# Fitting a minibinder to a DUF3768 protein

How can a small helical protein cover greasy side chains without stranding the polar groups between them? That is the problem posed by this site on a DUF3768 domain-containing protein. Isoleucines lie along a strand, a short helix and a loop, mixed with charged residues and backbone groups that need hydrogen bonds from either water or a partner.

Target sequence: MTEDEKKARIAELNDELRTHRSQRNGKIIVTGALIEDIHDGARMARILDAIRDFSDFNEDNDPHGEHDYGRVTVDGEEFMFKFDYYALNEEHLSEHPEDPNATIRVMSVLYASDY

The starting minibinder, 72 residues long: MSPLKRAEEEARKAMRIARDMIKAGDYSRNTLEAAKIFLEIYFGDGNYDLSGEEDKEIIRVLKEAVEEHLNQ

In silico complex, binder last:
């Protein structure tokens, strides 16, 4: 698999988790100050839906084509998602983020100001 | 502690709040939507280690409230 094919596969796996929100594809976590607001379910739904619908990947925010970061604006506030890849032992970063059998894929959701 | 373990602890705090609101009789749409989100993003497919008795009780309370008060 070429490096370009690996990047495309990573983007595909990240997009699947972000758009389907199935925990079978990885983990979604809310972190930072946003945790204190997570019980506001209608607002959280709007945030997660905006992240699901995000498509504005560009060379500034996605230079490697992995679809591993983005920002959304909801109700005049800016939120972000980002991906991290852990080895199955959870002690190291994955050396094979393109391989879902070797990787715990994690999408974090937080206020952009916390990043 | 790993970032993933820390996230699990923070998730438990948020979920306890939702459980306590439901036990206090808060079946508002906002509370039920929060419960639905917690079930979707934290408890699906065994993504988090939720083998403790409190975790199981939280899952049960959230699931019952959503099933009874919010059509899926």
């Amino acid at each position: 698999m070429t490096e370009d094919e690996k990047k495309a596969r990573i983007a595909e796996l990240n997009d699947e988790l972000r758009t389907h929100r199935s925990q079978r594809n990885g983990k979604i976590i809310v972190t930072g100050a946003l945790i204190e607001d997570i019980h506001d379910g209608a607002r959280m739904a709007r945030i997660l839906d905006a992240i699901r619908d995000f498509s504005d990947f560009n060379e500034d925010n996605d230079p490697h084509g992995e679809h591993d970061y983005g920002r959304v604006t909801v109700d005049g506030e800016e939120f972000m998602f980002k991906f991290d890849y852990y080895a199955l032992n959870e002690e190291h970063l994955s050396e094979h983020p393109e391989d879902p059998n070797a990787t715990i894929r994690v999408m974090s959701v937080l206020y952009a100001s916390d990043y | 502690m790993s970032p993933l373990k820390r996230a699990e602890e923070e998730a438990r705090k948020a979920m306890r709040i939702a459980r306590d609101m439901i036990k206090a009789g808060d079946y508002s749409r906002n509370t039920l939507e929060a419960a639905k989100i917690f079930l979707e993003i934290y408890f699906g497919d065994g993504n988090y280690d939720l083998s403790g008795e409190e975790d199981k009780e939280i899952i049960r309370v959230l699931k019952e409230a959503v099933e009874e008060h919010l059509n899926q």

All structures and binding outcomes here are computed predictions, with no affinity measurements behind them. Each variant is made from the best design so far and compared with it.

## E40Q

E40, on the binder's second helix, forms a salt bridge with target R21 and a backbone hydrogen bond to target Q23. Swapping it for glutamine leaves predicted binding about the same. Q40 only grazes those two residues, which suggests that the salt bridge is worth little here. The starting design stays.

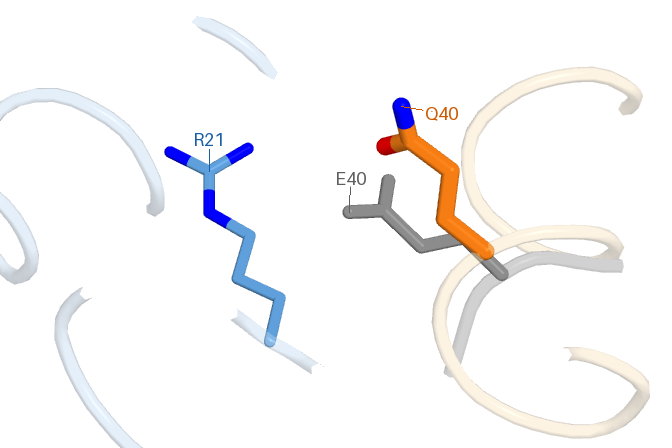
E40Q beside target R21, with the old side chain in gray, the new one in orange and the target in blue. Only one of the repeated predictions is pictured each time, with dashes for its possible hydrogen bonds; the discussion ignores those that don't recur across predictions.

## E10Q

On the first helix, binder E10 rests against target I35. Glutamine is predicted to be tolerated, with no advantage, and is not kept. Q10 still touches I35, so that contact apparently needs no charge.

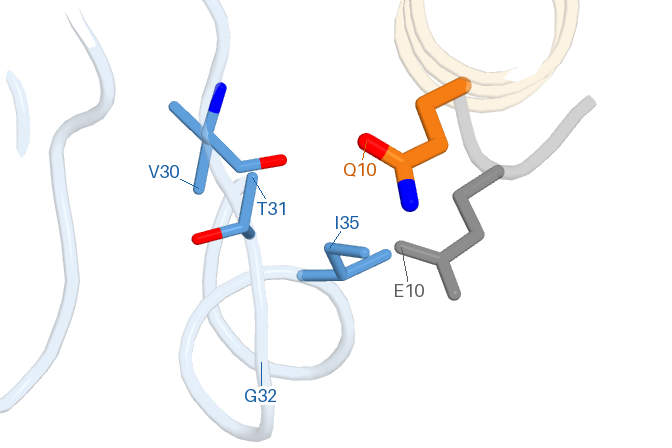
E10Q with target V30, T31, G32 and I35.

## F43V

Binder F43 sits in the loop after the second helix and has no lasting contact with the target. With valine there, predicted binding is much stronger, and F43V is carried forward.

V43 finds no steady partner either, although binder L4 now meets target Y86 and binder E40 leans on target R21. The smaller residue may help the binder settle, but the contacts do not clearly explain so large a gain.

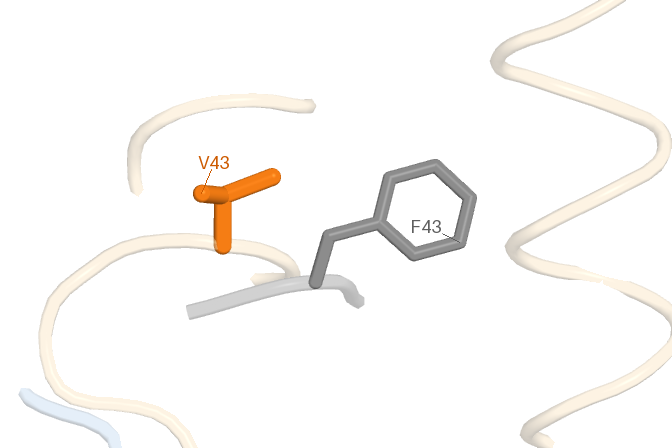
F43V, with no target residue near enough to be drawn.

## N30L + F38L

Both mutations fall on the second helix. N30 touches target D40 and hydrogen bonds to the backbone of target G41 and A42, while F38 lies against target I38. The double variant is expected to be a far weaker binder and is dropped.

No reliable bound arrangement emerges. Leucine cannot make asparagine's side-chain hydrogen bonds, a plausible cause, though this variant alone cannot separate the two mutations.

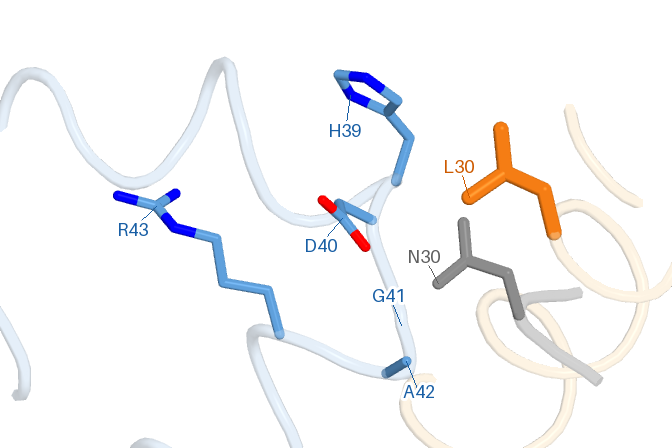
N30L among target H39, D40, G41, A42 and R43.

## E10W

Tryptophan replaces binder E10, next to target I35. The modelled interface deteriorates sharply, so glutamate stays. W10 keeps the I35 contact, but binder N30 no longer packs against target D40. The bulky ring may shift the binder enough to disturb the fit elsewhere.

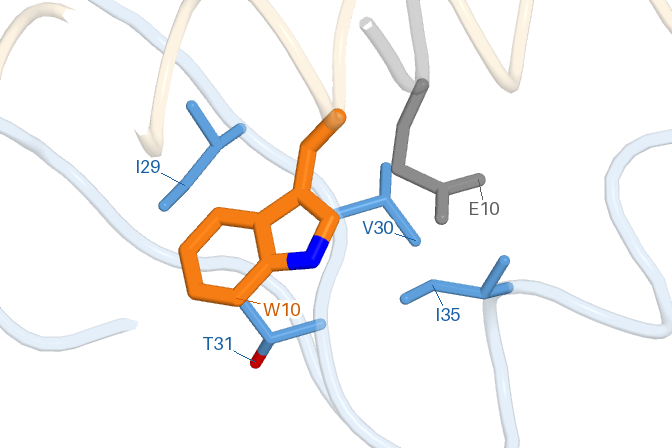
E10W with target I29, V30, T31 and I35.

## F38L

Binder F38, which touches target I38, now becomes leucine on its own. Predicted binding is far stronger, making this the best design so far.

L38 still meets I38. Binder E10 gains contacts with target I29 and T31, including a hydrogen bond to T31, while binder A7 leaves I29. A smaller hydrophobic side chain probably lets the first helix seat differently. The result also points to N30L as the damaging half of the earlier pair.

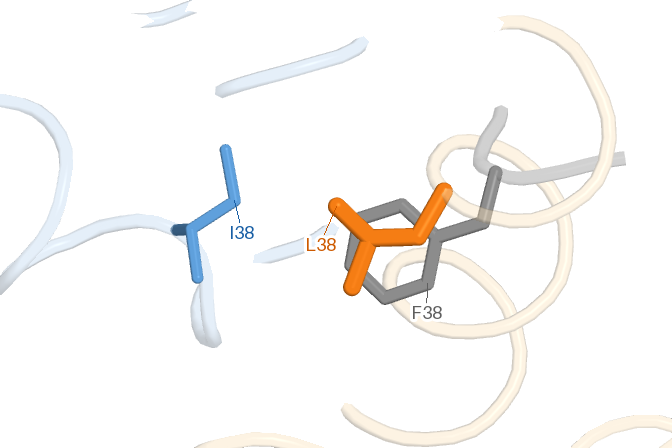
F38L beside target I38.

## E10Q on the F38L background

Binder E10 now touches target I29, T31 and I35 and hydrogen bonds to T31. This time, glutamine is predicted to be severely damaging, and it is not kept.

Q10 retains only I35, and binder D45 loses its hold on target R24. Glutamate likely matters more once it is placed to accept a hydrogen bond from T31. A mutation tolerated in one design can be costly in a close relative.

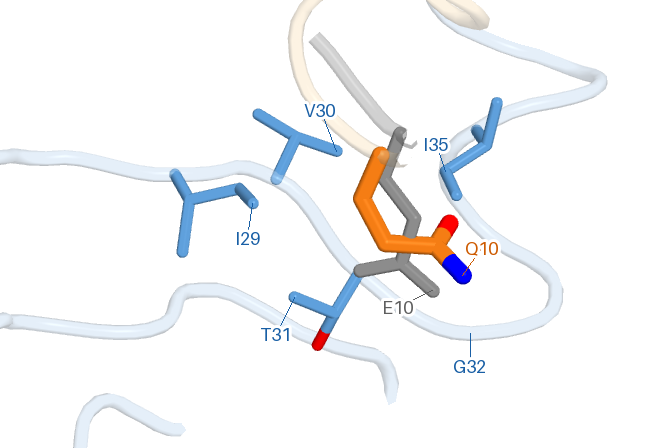
E10Q with target I29, V30, T31, G32 and I35.

## S2Q + A14I

S2, near the binder's N-terminus, only brushes target E90, and A14 on the first helix sits against target I38. Enlarging both makes predicted binding much weaker, and neither mutation is kept.

Q2 remains peripheral. I14 reaches target I35 as well as I38, but binder I17 loses I35, and the salt bridge from binder K13 to target E36 disappears. Crowding at position 14 is a reasonable guess, though that mutation is not tested alone.

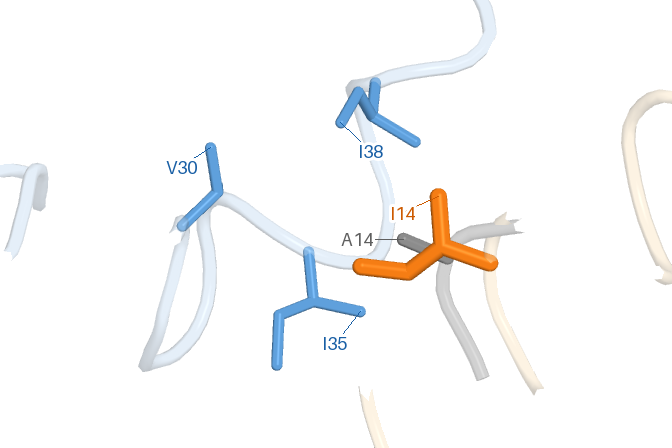
A14I with target V30, I35 and I38.

## I37V + L38A

This pair trims neighbours on the second helix: I37, which covers target M44 and A45, and L38, which meets target I38. The modelled interface deteriorates badly, and the pair is discarded.

V37 trades M44 for target L48, A38 has no stable partner, and binder E10 loses target I29 and T31. The shorter side chains probably leave the interface underfilled, although their separate contributions are unknown.

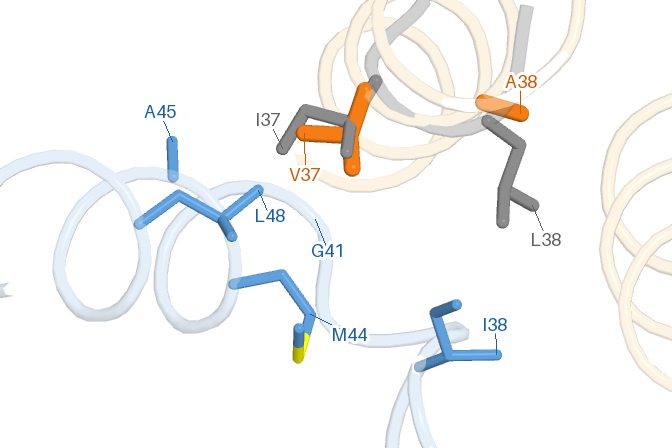
I37V + L38A with target I38, G41, M44, A45 and L48.

## L4I + E33V

Binder L4, early in the first helix, contacts target Y86, E90 and I104. Binder E33, on the second, lies over target G41. The variant is expected to be a stronger binder, and both mutations carry forward.

I4 keeps those partners and adds target K27, V33 stays on G41, and binder S2 settles against E90. Isoleucine may fit its patch better, or valine may suit a close approach to glycine better than a charged group does.

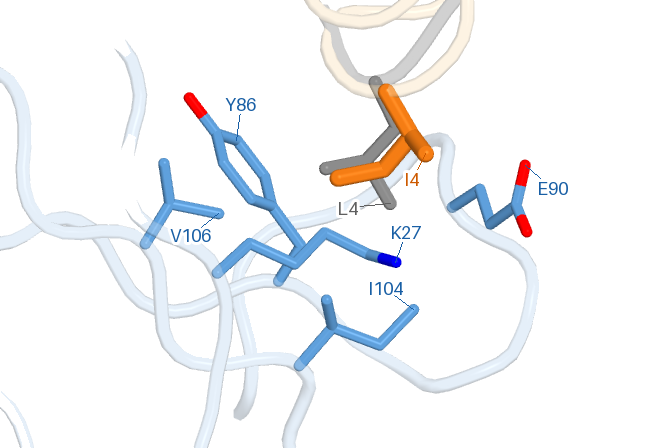
L4I with target K27, Y86, E90, I104 and V106.

## N47D + Y48F

In the binder's loop, N47 touches target Q23 and K27 and hydrogen bonds to the backbone of target Q23 and G26. Its neighbour Y48 rests on K27 and bonds to the backbone of target I28. Predicted binding is essentially unchanged by the pair, which is not adopted.

Those hydrogen bonds vanish, but D47 preserves a bond from its own backbone to K27, and F48 adds contact with target I29. Either the lost bonds matter little or the new packing compensates.

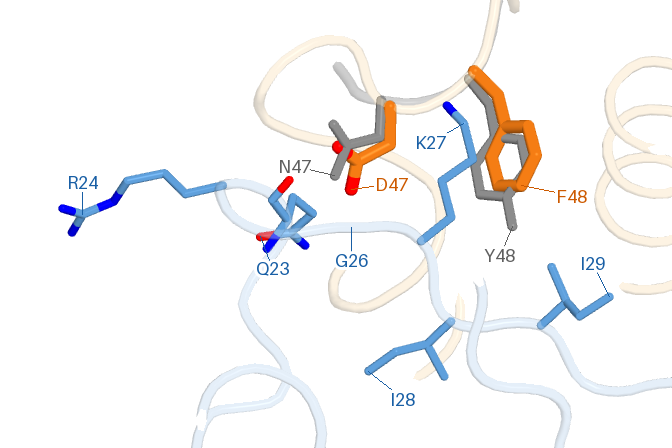
N47D + Y48F with target Q23, R24, G26, K27, I28 and I29.

## A34Q

A34 on the binder's second helix sits against target H39. Glutamine here is predicted to be highly damaging, so alanine stays. Q34 still touches H39, but binder S2, P3 and I4 lose target E90, Y86 and I104, respectively. The longer side chain may act as a wedge, tilting the binder's N-terminus away.

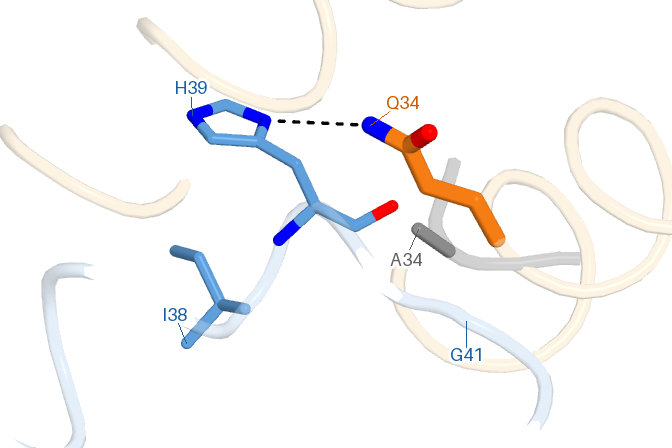
A34Q with target I38, H39 and G41.

## M21L + I41L

Binder M21 on the first helix contacts target H39, while I41 on the second only skims target Q23, I28 and V30. With leucine at both positions, the modelled interface improves, and this becomes the best design so far.

L21 keeps H39 and L41 now rests on I28, even as binder N47 loses its hydrogen bonds to the target backbone at Q23 and G26. Leucine's different branching may give position 41 a better reach, but either mutation could contribute.

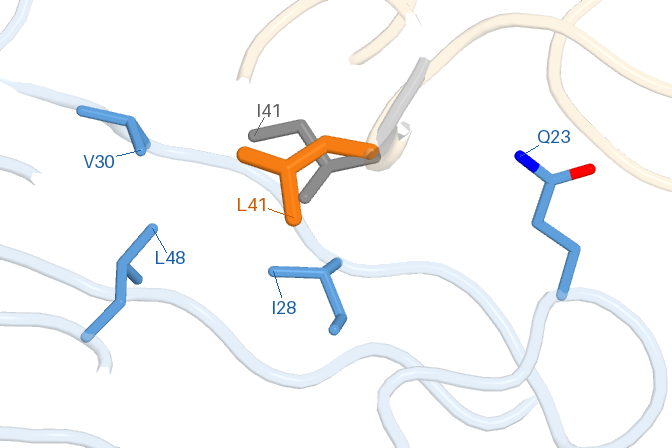
I41L with target Q23, I28, V30 and L48.

## I4Q

Glutamine replaces binder I4, which nestles among target Y86, E90 and I104. Predicted binding is weaker, and isoleucine is retained. Q4 touches target K27 and E90 and makes a backbone hydrogen bond to E90, but gives up Y86 and I104. The polar contacts seem not to repay the lost hydrophobic packing.

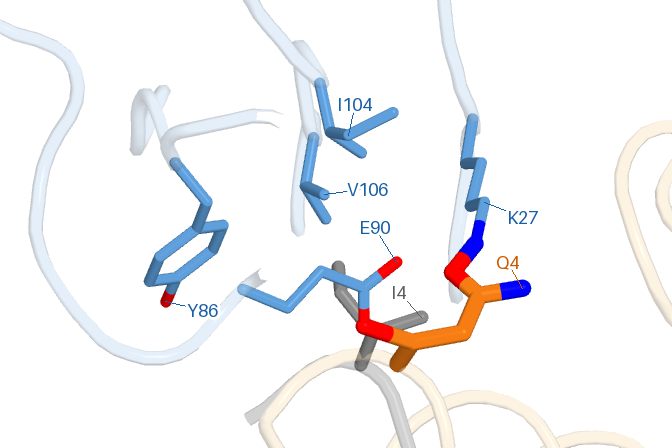
I4Q with target K27, Y86, E90, I104 and V106.

## Y42V

At the end of the binder's second helix, Y42 lies against target I29 and hydrogen bonds to the backbone of target V30. The valine variant is expected to be a much weaker binder and is set aside. V42 makes no persistent contact, and binder E10 also loses I29. Valine is probably too short to reach the strand, and it has no hydroxyl to offer.

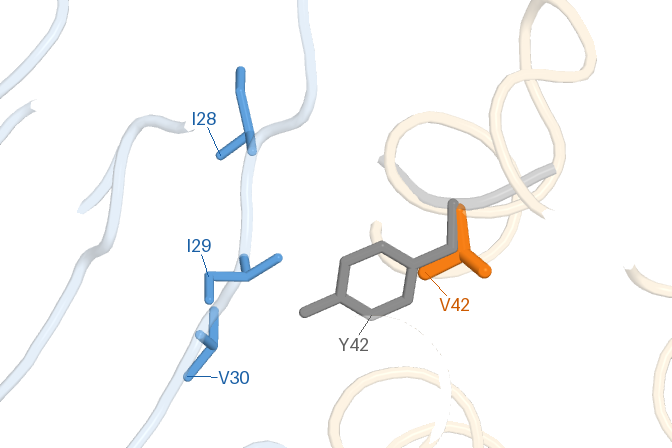
Y42V with target I28, I29 and V30.

## I4V + N30L

Binder I4 contacts target Y86, E90 and I104, while binder N30 hydrogen bonds to target D40 and the backbone of G41 and A42. Mutating both makes predicted binding far weaker, and neither change is kept.

The binder cannot be placed on the target with confidence. Valine may contribute, but both variants containing N30L behave this way, which suggests that asparagine's hydrogen bonds anchor the complex.

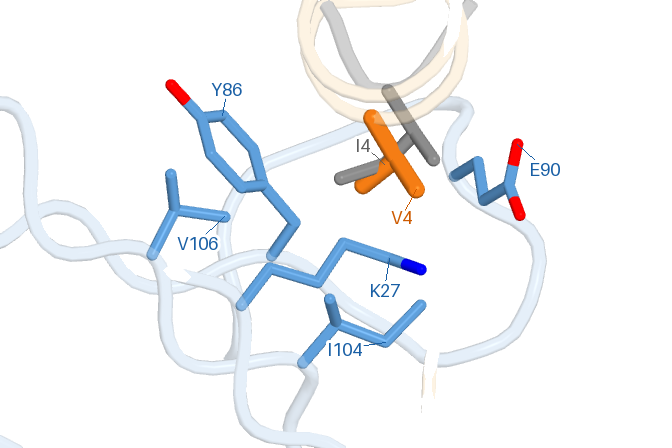
I4V with target K27, Y86, E90, I104 and V106.

## Y42M

Methionine, long and flexible, takes the place of binder Y42 beside target I29 and V30. The modelled interface deteriorates greatly, so tyrosine stays. Like valine, M42 finds no steady partner, and binder E10 loses packing against target I29 and T31. Hydrophobicity alone appears insufficient, though neither replacement separates the role of the ring from that of its hydroxyl.

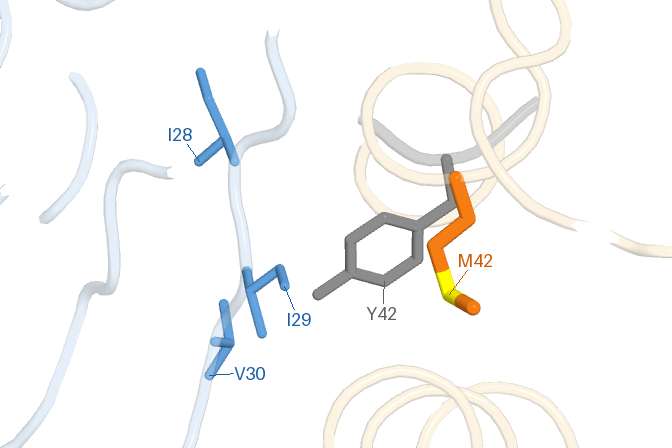
Y42M with target I28, I29 and V30.

## The resulting design

The best design overall carries L4I + M21L + E33V + F38L + I41L + F43V. Its interface is modelled with confidence, and its predicted binding is far stronger than that of the start.

Its sequence: MSPIKRAEEEARKAMRIARDLIKAGDYSRNTLVAAKILLELYVGDGNYDLSGEEDKEIIRVLKEAVEEHLNQ

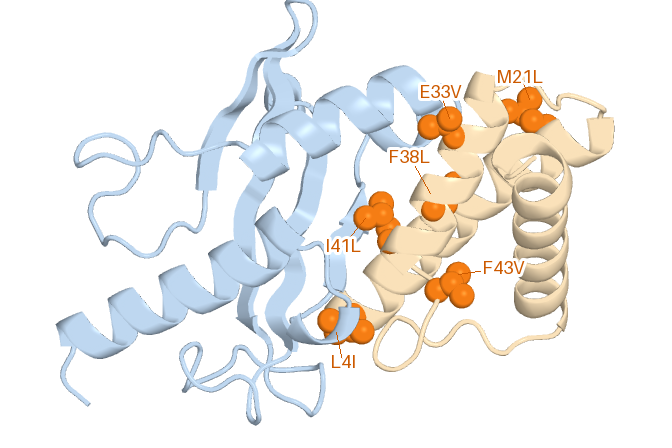
The whole complex, with the target in pale blue, the binder in pale orange and the side chains that differ from the start as orange spheres.

## What this target wants from a binder

The predictions favor medium-sized aliphatic side chains across the hydrophobic surface: binder I4 against target Y86 and I104, binder L38 against target I38, and, on evidence from paired mutations, binder I37 against target M44 and A45 and binder L41 against target I28. In the binder's loop, they prefer valine to phenylalanine at position 43, for reasons that remain unclear.

They also favor well-placed hydrogen bonds. Binder N30 engages target D40, G41 and A42, binder E10 bonds to target T31, and binder Y42 reaches the backbone of target V30. The binder's charge at position 40 and its side-chain hydrogen bonds at 47 and 48 look more negotiable.

The changes to avoid, according to the predictions, are hydrophobic replacements that erase the hydrogen bonds at binder positions 10, 30 and 42, a polar residue at 4, trimming 37 and 38 together, and extra bulk in place of alanine at 34 and probably at 14.